Recognition of a YbaB/EbfC family protein by an antibody Fv

The target is a YbaB/EbfC DNA-binding family protein from Kibdelosporangium: MSPSLDDLAALHRRVAEISVSVTAPRKIVTVTVGQHGQITDLQFPSSAYLGLTPADLATTVMRTLRQAQAQARERVATLLAPVVPPHFDLTGPLPVETDEPDESGIFRKLIS

The starting Fv is: VH: EVQLVESGGGLVQPGGSLRLSCAASGFDLSDHFMHWVRQAPGKGLEWVASIRPLFGLPSYADSVKGRFTISADTSKNTAYLQMNSLRAEDTAVYYCAREDDHIFDYWGQGTLVTVSS VL: DIQMTQSPSSLSASVGDRVTITCRASQSINIWLAWYQQKPGKAPKLLIYSATTLQSGVPSRFSGSRSGTDFTLTISSLQPEDFATYYCQQLSDDPLTFGQGTKVEIK

Co-folded model of the target and the binder:
Amino acid sequence: MSPSLDDLAALHRRVAEISVSVTAPRKIVTVTVGQHGQITDLQFPSSAYLGLTPADLATTVMRTLRQAQAQARERVATLLAPVVPPHFDLTGPLPVETDEPDESGIFRKLIS
Amino acid sequence: EVQLVESGGGLVQPGGSLRLSCAASGFDLSDHFMHWVRQAPGKGLEWVASIRPLFGLPSYADSVKGRFTISADTSKNTAYLQMNSLRAEDTAVYYCAREDDHIFDYWGQGTLVTVSS
Amino acid sequence: DIQMTQSPSSLSASVGDRVTITCRASQSINIWLAWYQQKPGKAPKLLIYSATTLQSGVPSRFSGSRSGTDFTLTISSLQPEDFATYYCQQLSDDPLTFGQGTKVEIK
Repeated sequence: MSPSLDDLAALHRRVAEISVSVTAPRKIVTVTVGQHGQITDLQFPSSAYLGLTPADLATTVMRTLRQAQAQARERVATLLAPVVPPHFDLTGPLPVETDEPDESGIFRKLIS
Repeated sequence: EVQLVESGGGLVQPGGSLRLSCAASGFDLSDHFMHWVRQAPGKGLEWVASIRPLFGLPSYADSVKGRFTISADTSKNTAYLQMNSLRAEDTAVYYCAREDDHIFDYWGQGTLVTVSS
Repeated sequence: DIQMTQSPSSLSASVGDRVTITCRASQSINIWLAWYQQKPGKAPKLLIYSATTLQSGVPSRFSGSRSGTDFTLTISSLQPEDFATYYCQQLSDDPLTFGQGTKVEIK
């Protein structure tokens, strides 16, 4: 069953609304990312970070960011699975090259 | 190469005191959170205390607050657990464990503490 | 405090069986869960961290999964050396609580 234009528009809005937050152990840091893995927020929810050296803190932030990006990719893939042919691979990065939060690249591949 | 060796366990009467040691080798103690975890005979694992030796900031389980003190001597690469006002329910094997990046990757062999009349 | 409810408390299985052990967290711990194996008289050994990541040197028959606050350790084909007690531990918030353990015995 091919998706309607209304279905694709609704899907575009749902993907654009994706926001994933991950909090590191001991509440060291919370990182929030959008549907493209772009950082939209970074918070220190407590004073727990004071128990880390700057190097340890930087490592923790980067690992938390990578986890948030992975979870965002998984959520995008889950949303797109129903409208993508079974053989289309959603496990890799989406072909998004601009700040615009849409899925025009993947839809172009689907209709070409 | 990473090793943790506990010592200082033994038999003690209720109300008594013991000091446990955790000698570390193969890594710098000051670079890690160190933990004590205990296991009563036939029971599960219970976290007891943590310290980051570089900053000297300890944390404790509610069951031991005010009675136990975790400390470290980085010049000896050794963590300690001072146990005061011991109770029968403190009877357990006490393990020390290293935390690397939020996981307890290395554990010592444990030392038995028995609190009995 | 975060409670970790582990089930079953014990199970009997034969070599070659698929074994599944579950832990449920009383609140969100994201992925910050570890699984340990403990044999009698020995210290716990780390198997899996971050819910699904296999520790170096751990056989691939061990795997972890997560669904919300439910976490599963699976042994795809039980070996004689896998008869042990298994514990989960949350590392999200102090106190760093463990599940009660699951004893896996020979049938």

The site comprises target residues V22 to I28, mostly loop, the segment L50 to T53, and the helical residues D56, T60, R63, Q67 and Q71. Antibody residues are marked heavy-chain or light-chain and numbered sequentially along each chain. All structures and binding effects are computed rather than measured. Each step modifies the template, the best design so far.

The first step replaces I with L at light-chain position 31, which rests against target Q67. The variant is a poorer predicted binder. It cannot be placed reliably on the target, so contacts offer no explanation, though these isomers differ only in branching and shape may matter.

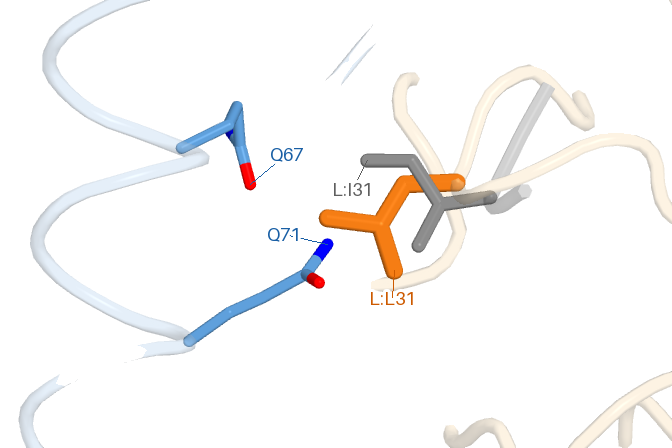
Light-chain I to L at position 31 with target Q67 and Q71, the old side chain gray, the new orange and the target blue. Each close-up shows one of several predicted models, with close polar atoms joined by dashes; the text counts only contacts that most of the models share.

The same light-chain I31, against target Q67, next becomes R. This is predicted to be severely damaging. Again no dependable bound structure emerges; a long, charged side chain may be ill suited to a small packing contact.

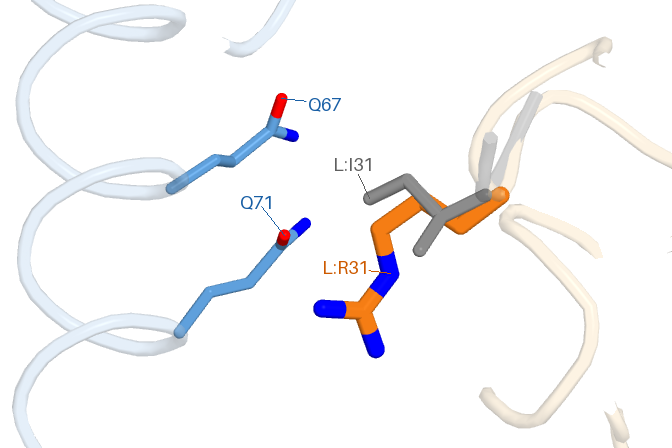
Light-chain I to R at position 31, with target Q67 and Q71.

Two heavy-chain replacements follow together, R to T at position 52 and F to N at position 55. The arginine hydrogen-bonds to the target G51 backbone and forms a salt bridge with D56, while the phenylalanine covers target G51, L52 and T53. Predicted binding is essentially unchanged, and the template stays. The threonine lies against G51, the asparagine bonds to the target L50 backbone, and heavy-chain F33 and L54 gain contact with target L52 and T53, respectively. These gains may offset the losses.

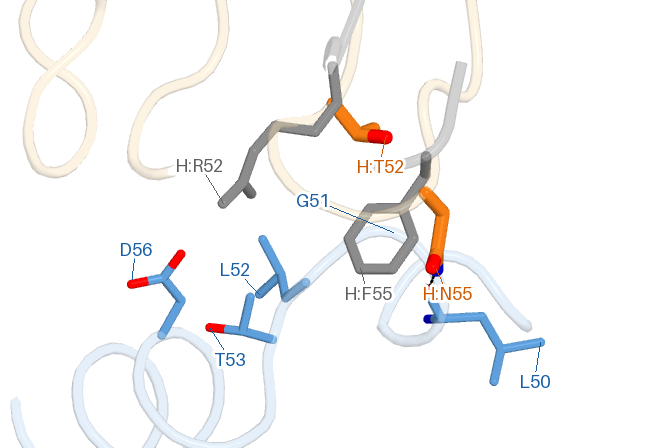
Heavy-chain R to T at position 52 and F to N at 55, with target L50 to T53 and D56.

The next step combines F to L at heavy-chain position 33, which contacts target R26, with D to Y at light-chain position 93, which pairs with target K27. The result is a far poorer predicted binder, with no reliable placement. Loss of either the ring or the charge could be responsible.

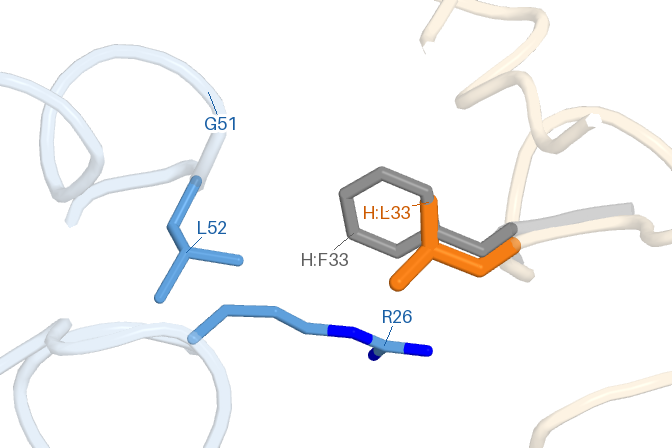
Heavy-chain F to L at position 33, with target R26, G51 and L52.

G to N at heavy-chain position 56 is then paired with S to T at light-chain position 92. The glycine has no persistent target contact, and the serine shares a backbone hydrogen bond with target R26. The pair is predicted to be advantageous and enters the template. Contacts at both positions are unchanged, so they neither explain the gain nor assign it to one replacement.

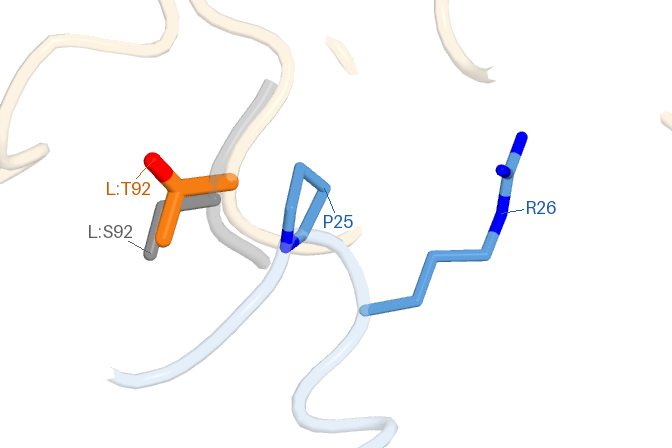
Light-chain S to T at position 92, with target P25 and R26.

Light-chain D93, which lies against target K27 and forms a salt bridge with it, now becomes F. The replacement is predicted to be damaging. The bound arrangement is uncertain, but a neutral ring presumably cannot make up for the lost charge pair.

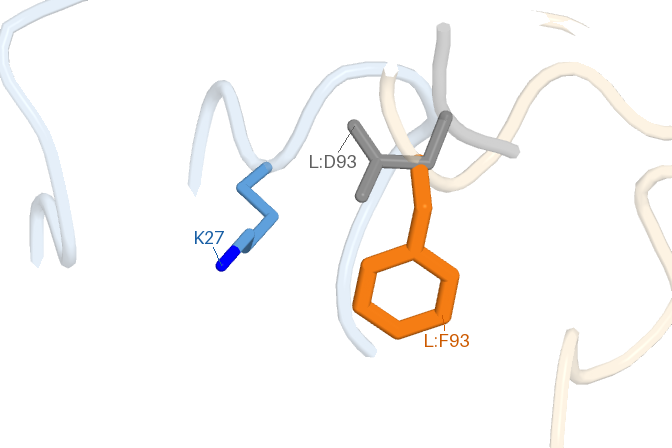
Light-chain D to F at position 93, with target K27.

R to N at heavy-chain position 52 alters the partner of target G51 and D56. A poorer predicted binder results. Asparagine keeps a hydrogen bond to the G51 backbone but loses the salt bridge, apparently without the compensation seen in the earlier double replacement.

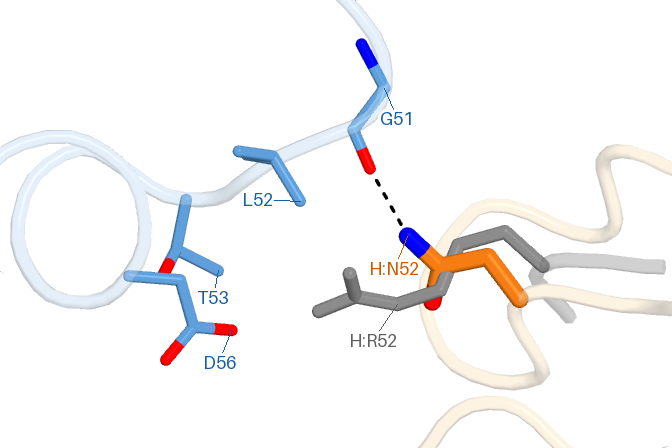
Heavy-chain R to N at position 52, with target G51, L52, T53 and D56.

D to N at light-chain position 93 turns the acid facing target K27 into an amide. This is predicted to be damaging. Asparagine only grazes the lysine despite its similar size, which suggests that charge is what this position contributes.

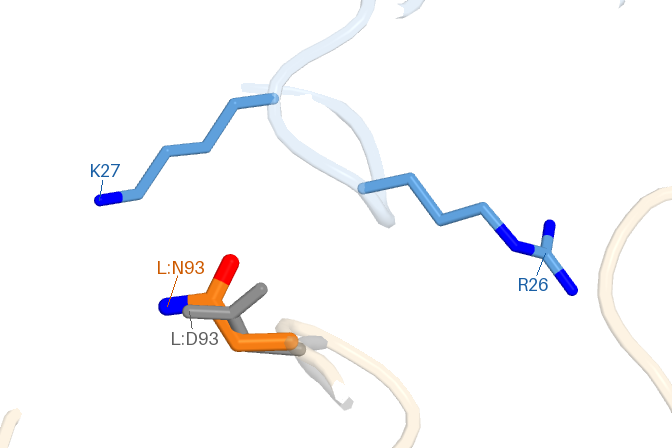
Light-chain D to N at position 93, with target R26 and K27.

At heavy-chain position 55, the F covering target G51 to T53 becomes S. The variant is a poorer predicted binder. Serine scarcely reaches G51, and probably suffers from supplying neither the ring's packing nor the hydrogen bond that asparagine makes here.

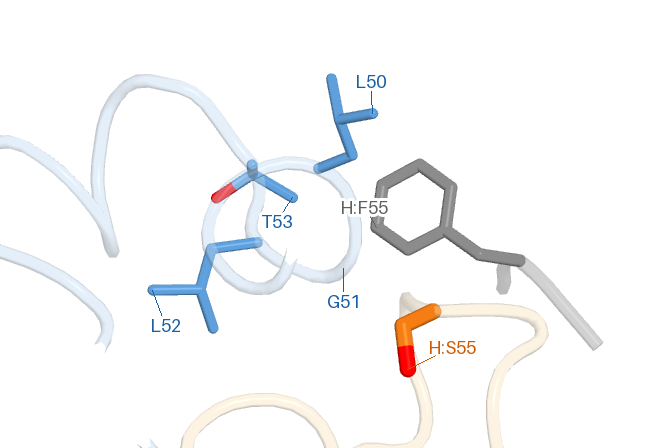
Heavy-chain F to S at position 55, with target L50 to T53.

Next comes D to Q at heavy-chain position 101, which engages target R63 through a salt bridge and a backbone hydrogen bond. The change is predicted to be tolerated, but is not retained. The backbone bond survives, and this charge pair appears dispensable.

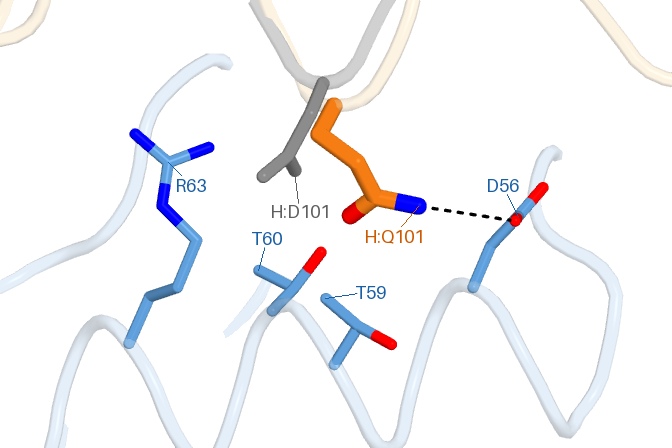
Heavy-chain D to Q at position 101, with target D56, T59, T60 and R63.

Light-chain L91, in only marginal contact with target P25 and R26, is replaced by N. Predicted binding stays level and the template stands. A backbone hydrogen bond to R26 appears, seemingly with little net benefit.

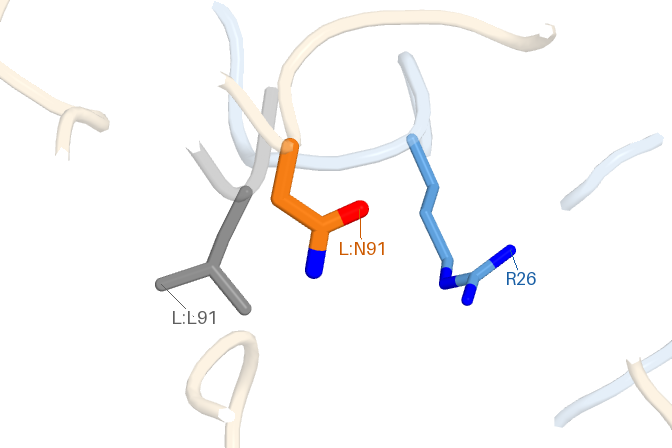
Light-chain L to N at position 91, with target R26.

Another step joins F to Y at heavy-chain position 33, against target R26, with L to K at light-chain position 91, beside P25 and R26. The combination is predicted to be neutral and is set aside. Tyrosine preserves the aromatic contact, while lysine remains as loosely engaged as leucine.

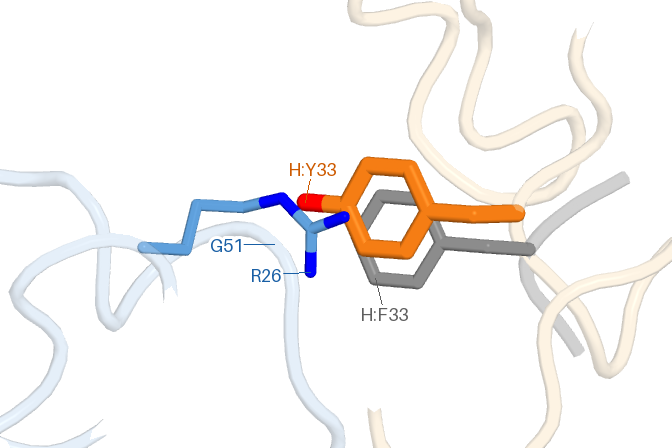
Heavy-chain F to Y at position 33, with target R26 and G51.

L to Y at light-chain position 91 revisits that glancing contact with target P25 and R26. This variant is a better predicted binder and becomes the template. The tyrosine settles against P25, and light-chain D94 gains a salt bridge to target R26. Aromatic rings pack well against proline, which, with the added charge pair, plausibly explains the gain.

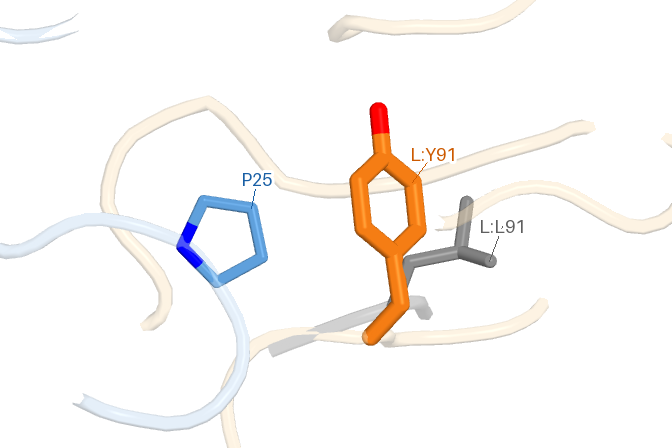
Light-chain L to Y at position 91, with target P25.

Heavy-chain D101, now both packed and charge-paired with target R63, is changed to H. The replacement is predicted to be tolerated, leaving the template as it is. Histidine lies against target T59 and R63, perhaps balancing the lost salt bridge and a loss of packing between light-chain D93 and target K27.

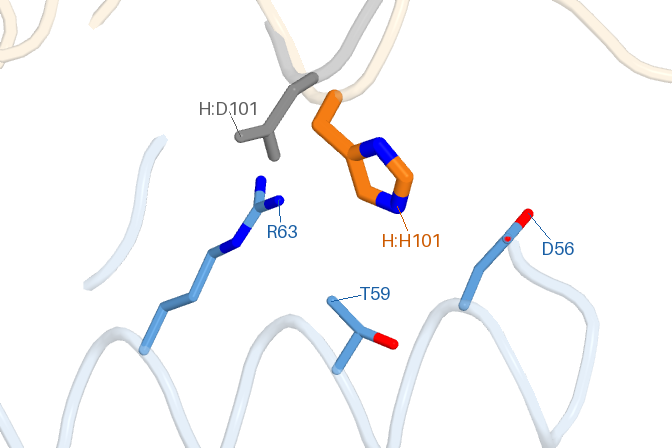
Heavy-chain D to H at position 101, with target D56, T59 and R63.

The heavy chain then receives F to Y at position 33 and D to Y at position 101. In this template the phenylalanine only brushes target R26, G51 and L52, and the aspartate pairs with R63. Predicted binding hardly moves, and neither replacement is kept. Heavy-chain Y33 meets target R26, heavy-chain Y101 meets target T59 and R63, and heavy-chain H102 gains a hydrogen bond to R26. In what may be an even trade, light-chain D93 loses its packing with target K27 and light-chain D94 its salt bridge to R26.

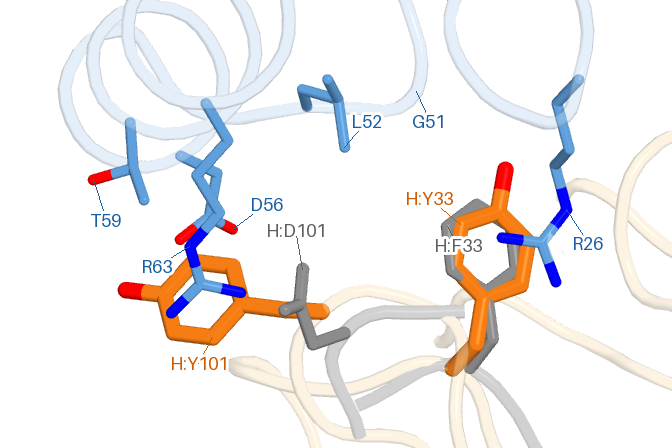
Heavy-chain F to Y at position 33 and D to Y at 101, with target residues including R26, T59 and R63.

H to Y at heavy-chain position 102 changes a ring that rests on target P25. It is predicted to be advantageous and joins the template. Tyrosine spans target P25, R26, I28 and T60 and hydrogen-bonds to T60. Light-chain Y91 and T92 gain backbone bonds to target R26 and K27, respectively, and light-chain L96 meets R26. The longer side chain probably helps by bridging the target's loop and helix.

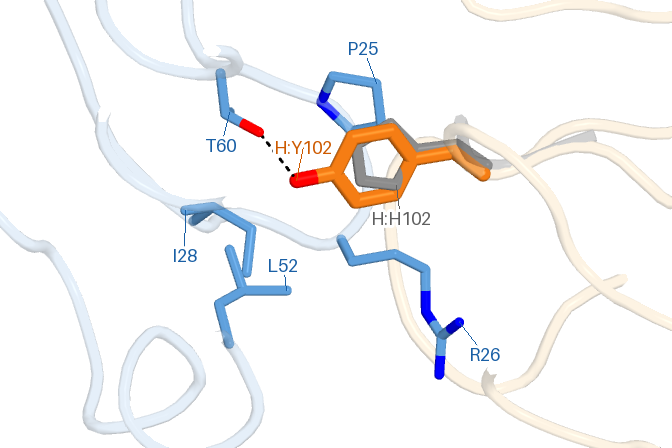
Heavy-chain H to Y at position 102, with target P25, R26, I28, L52 and T60.

I to V at light-chain position 31 shortens the side chain against target Q67. This is predicted to be tolerated, and is not adopted. Valine keeps the contact, although the newly gained backbone bonds disappear, as does packing between heavy-chain F33 and target G51. Unlike leucine and arginine, valine shares isoleucine's beta branch, which may be the feature that counts.

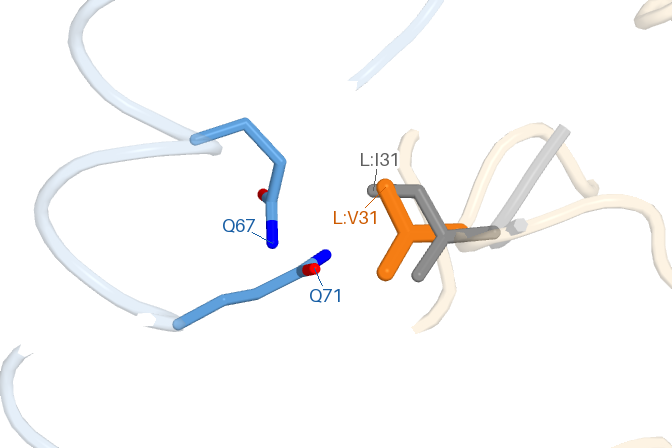
Light-chain I to V at position 31, with target Q67 and Q71.

The best design carries heavy-chain N56 and Y102 with light-chain T92 and Y91, and is a far better predicted binder than the starting Fv: VH: EVQLVESGGGLVQPGGSLRLSCAASGFDLSDHFMHWVRQAPGKGLEWVASIRPLFNLPSYADSVKGRFTISADTSKNTAYLQMNSLRAEDTAVYYCAREDDYIFDYWGQGTLVTVSS VL: DIQMTQSPSSLSASVGDRVTITCRASQSINIWLAWYQQKPGKAPKLLIYSATTLQSGVPSRFSGSRSGTDFTLTISSLQPEDFATYYCQQYTDDPLTFGQGTKVEIK

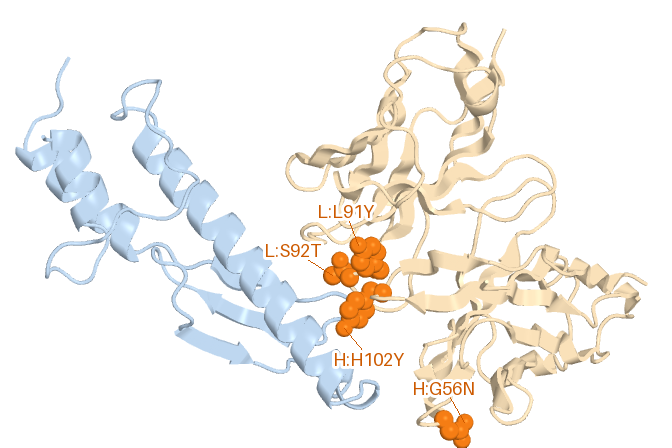
The final complex, with the target pale blue, the Fv pale orange and side chains that differ from the start as orange spheres.

The predictions favor a binder that surrounds target P25 with aromatic rings, here light-chain W32 and Y91 and heavy-chain Y102, and meets target R26 and K27 with acids, here heavy-chain E99 and light-chain D94 and D93. The roles of light-chain W32 and D94 and heavy-chain E99 rest on modelled contacts alone, as does the hydrogen bond from light-chain N30 to target Q71.

On the flanks, they favor heavy-chain R52 opposite target D56, heavy-chain F55 over target G51 to T53, and a compact, beta-branched hydrophobe at light-chain position 31. Heavy-chain position 101 accepts varied side chains, and heavy-chain position 33 accepts F or Y. The replacements to avoid are those that neutralize light-chain D93, put L or R at light-chain position 31, or shorten heavy-chain R52 or F55 without supplying other contacts.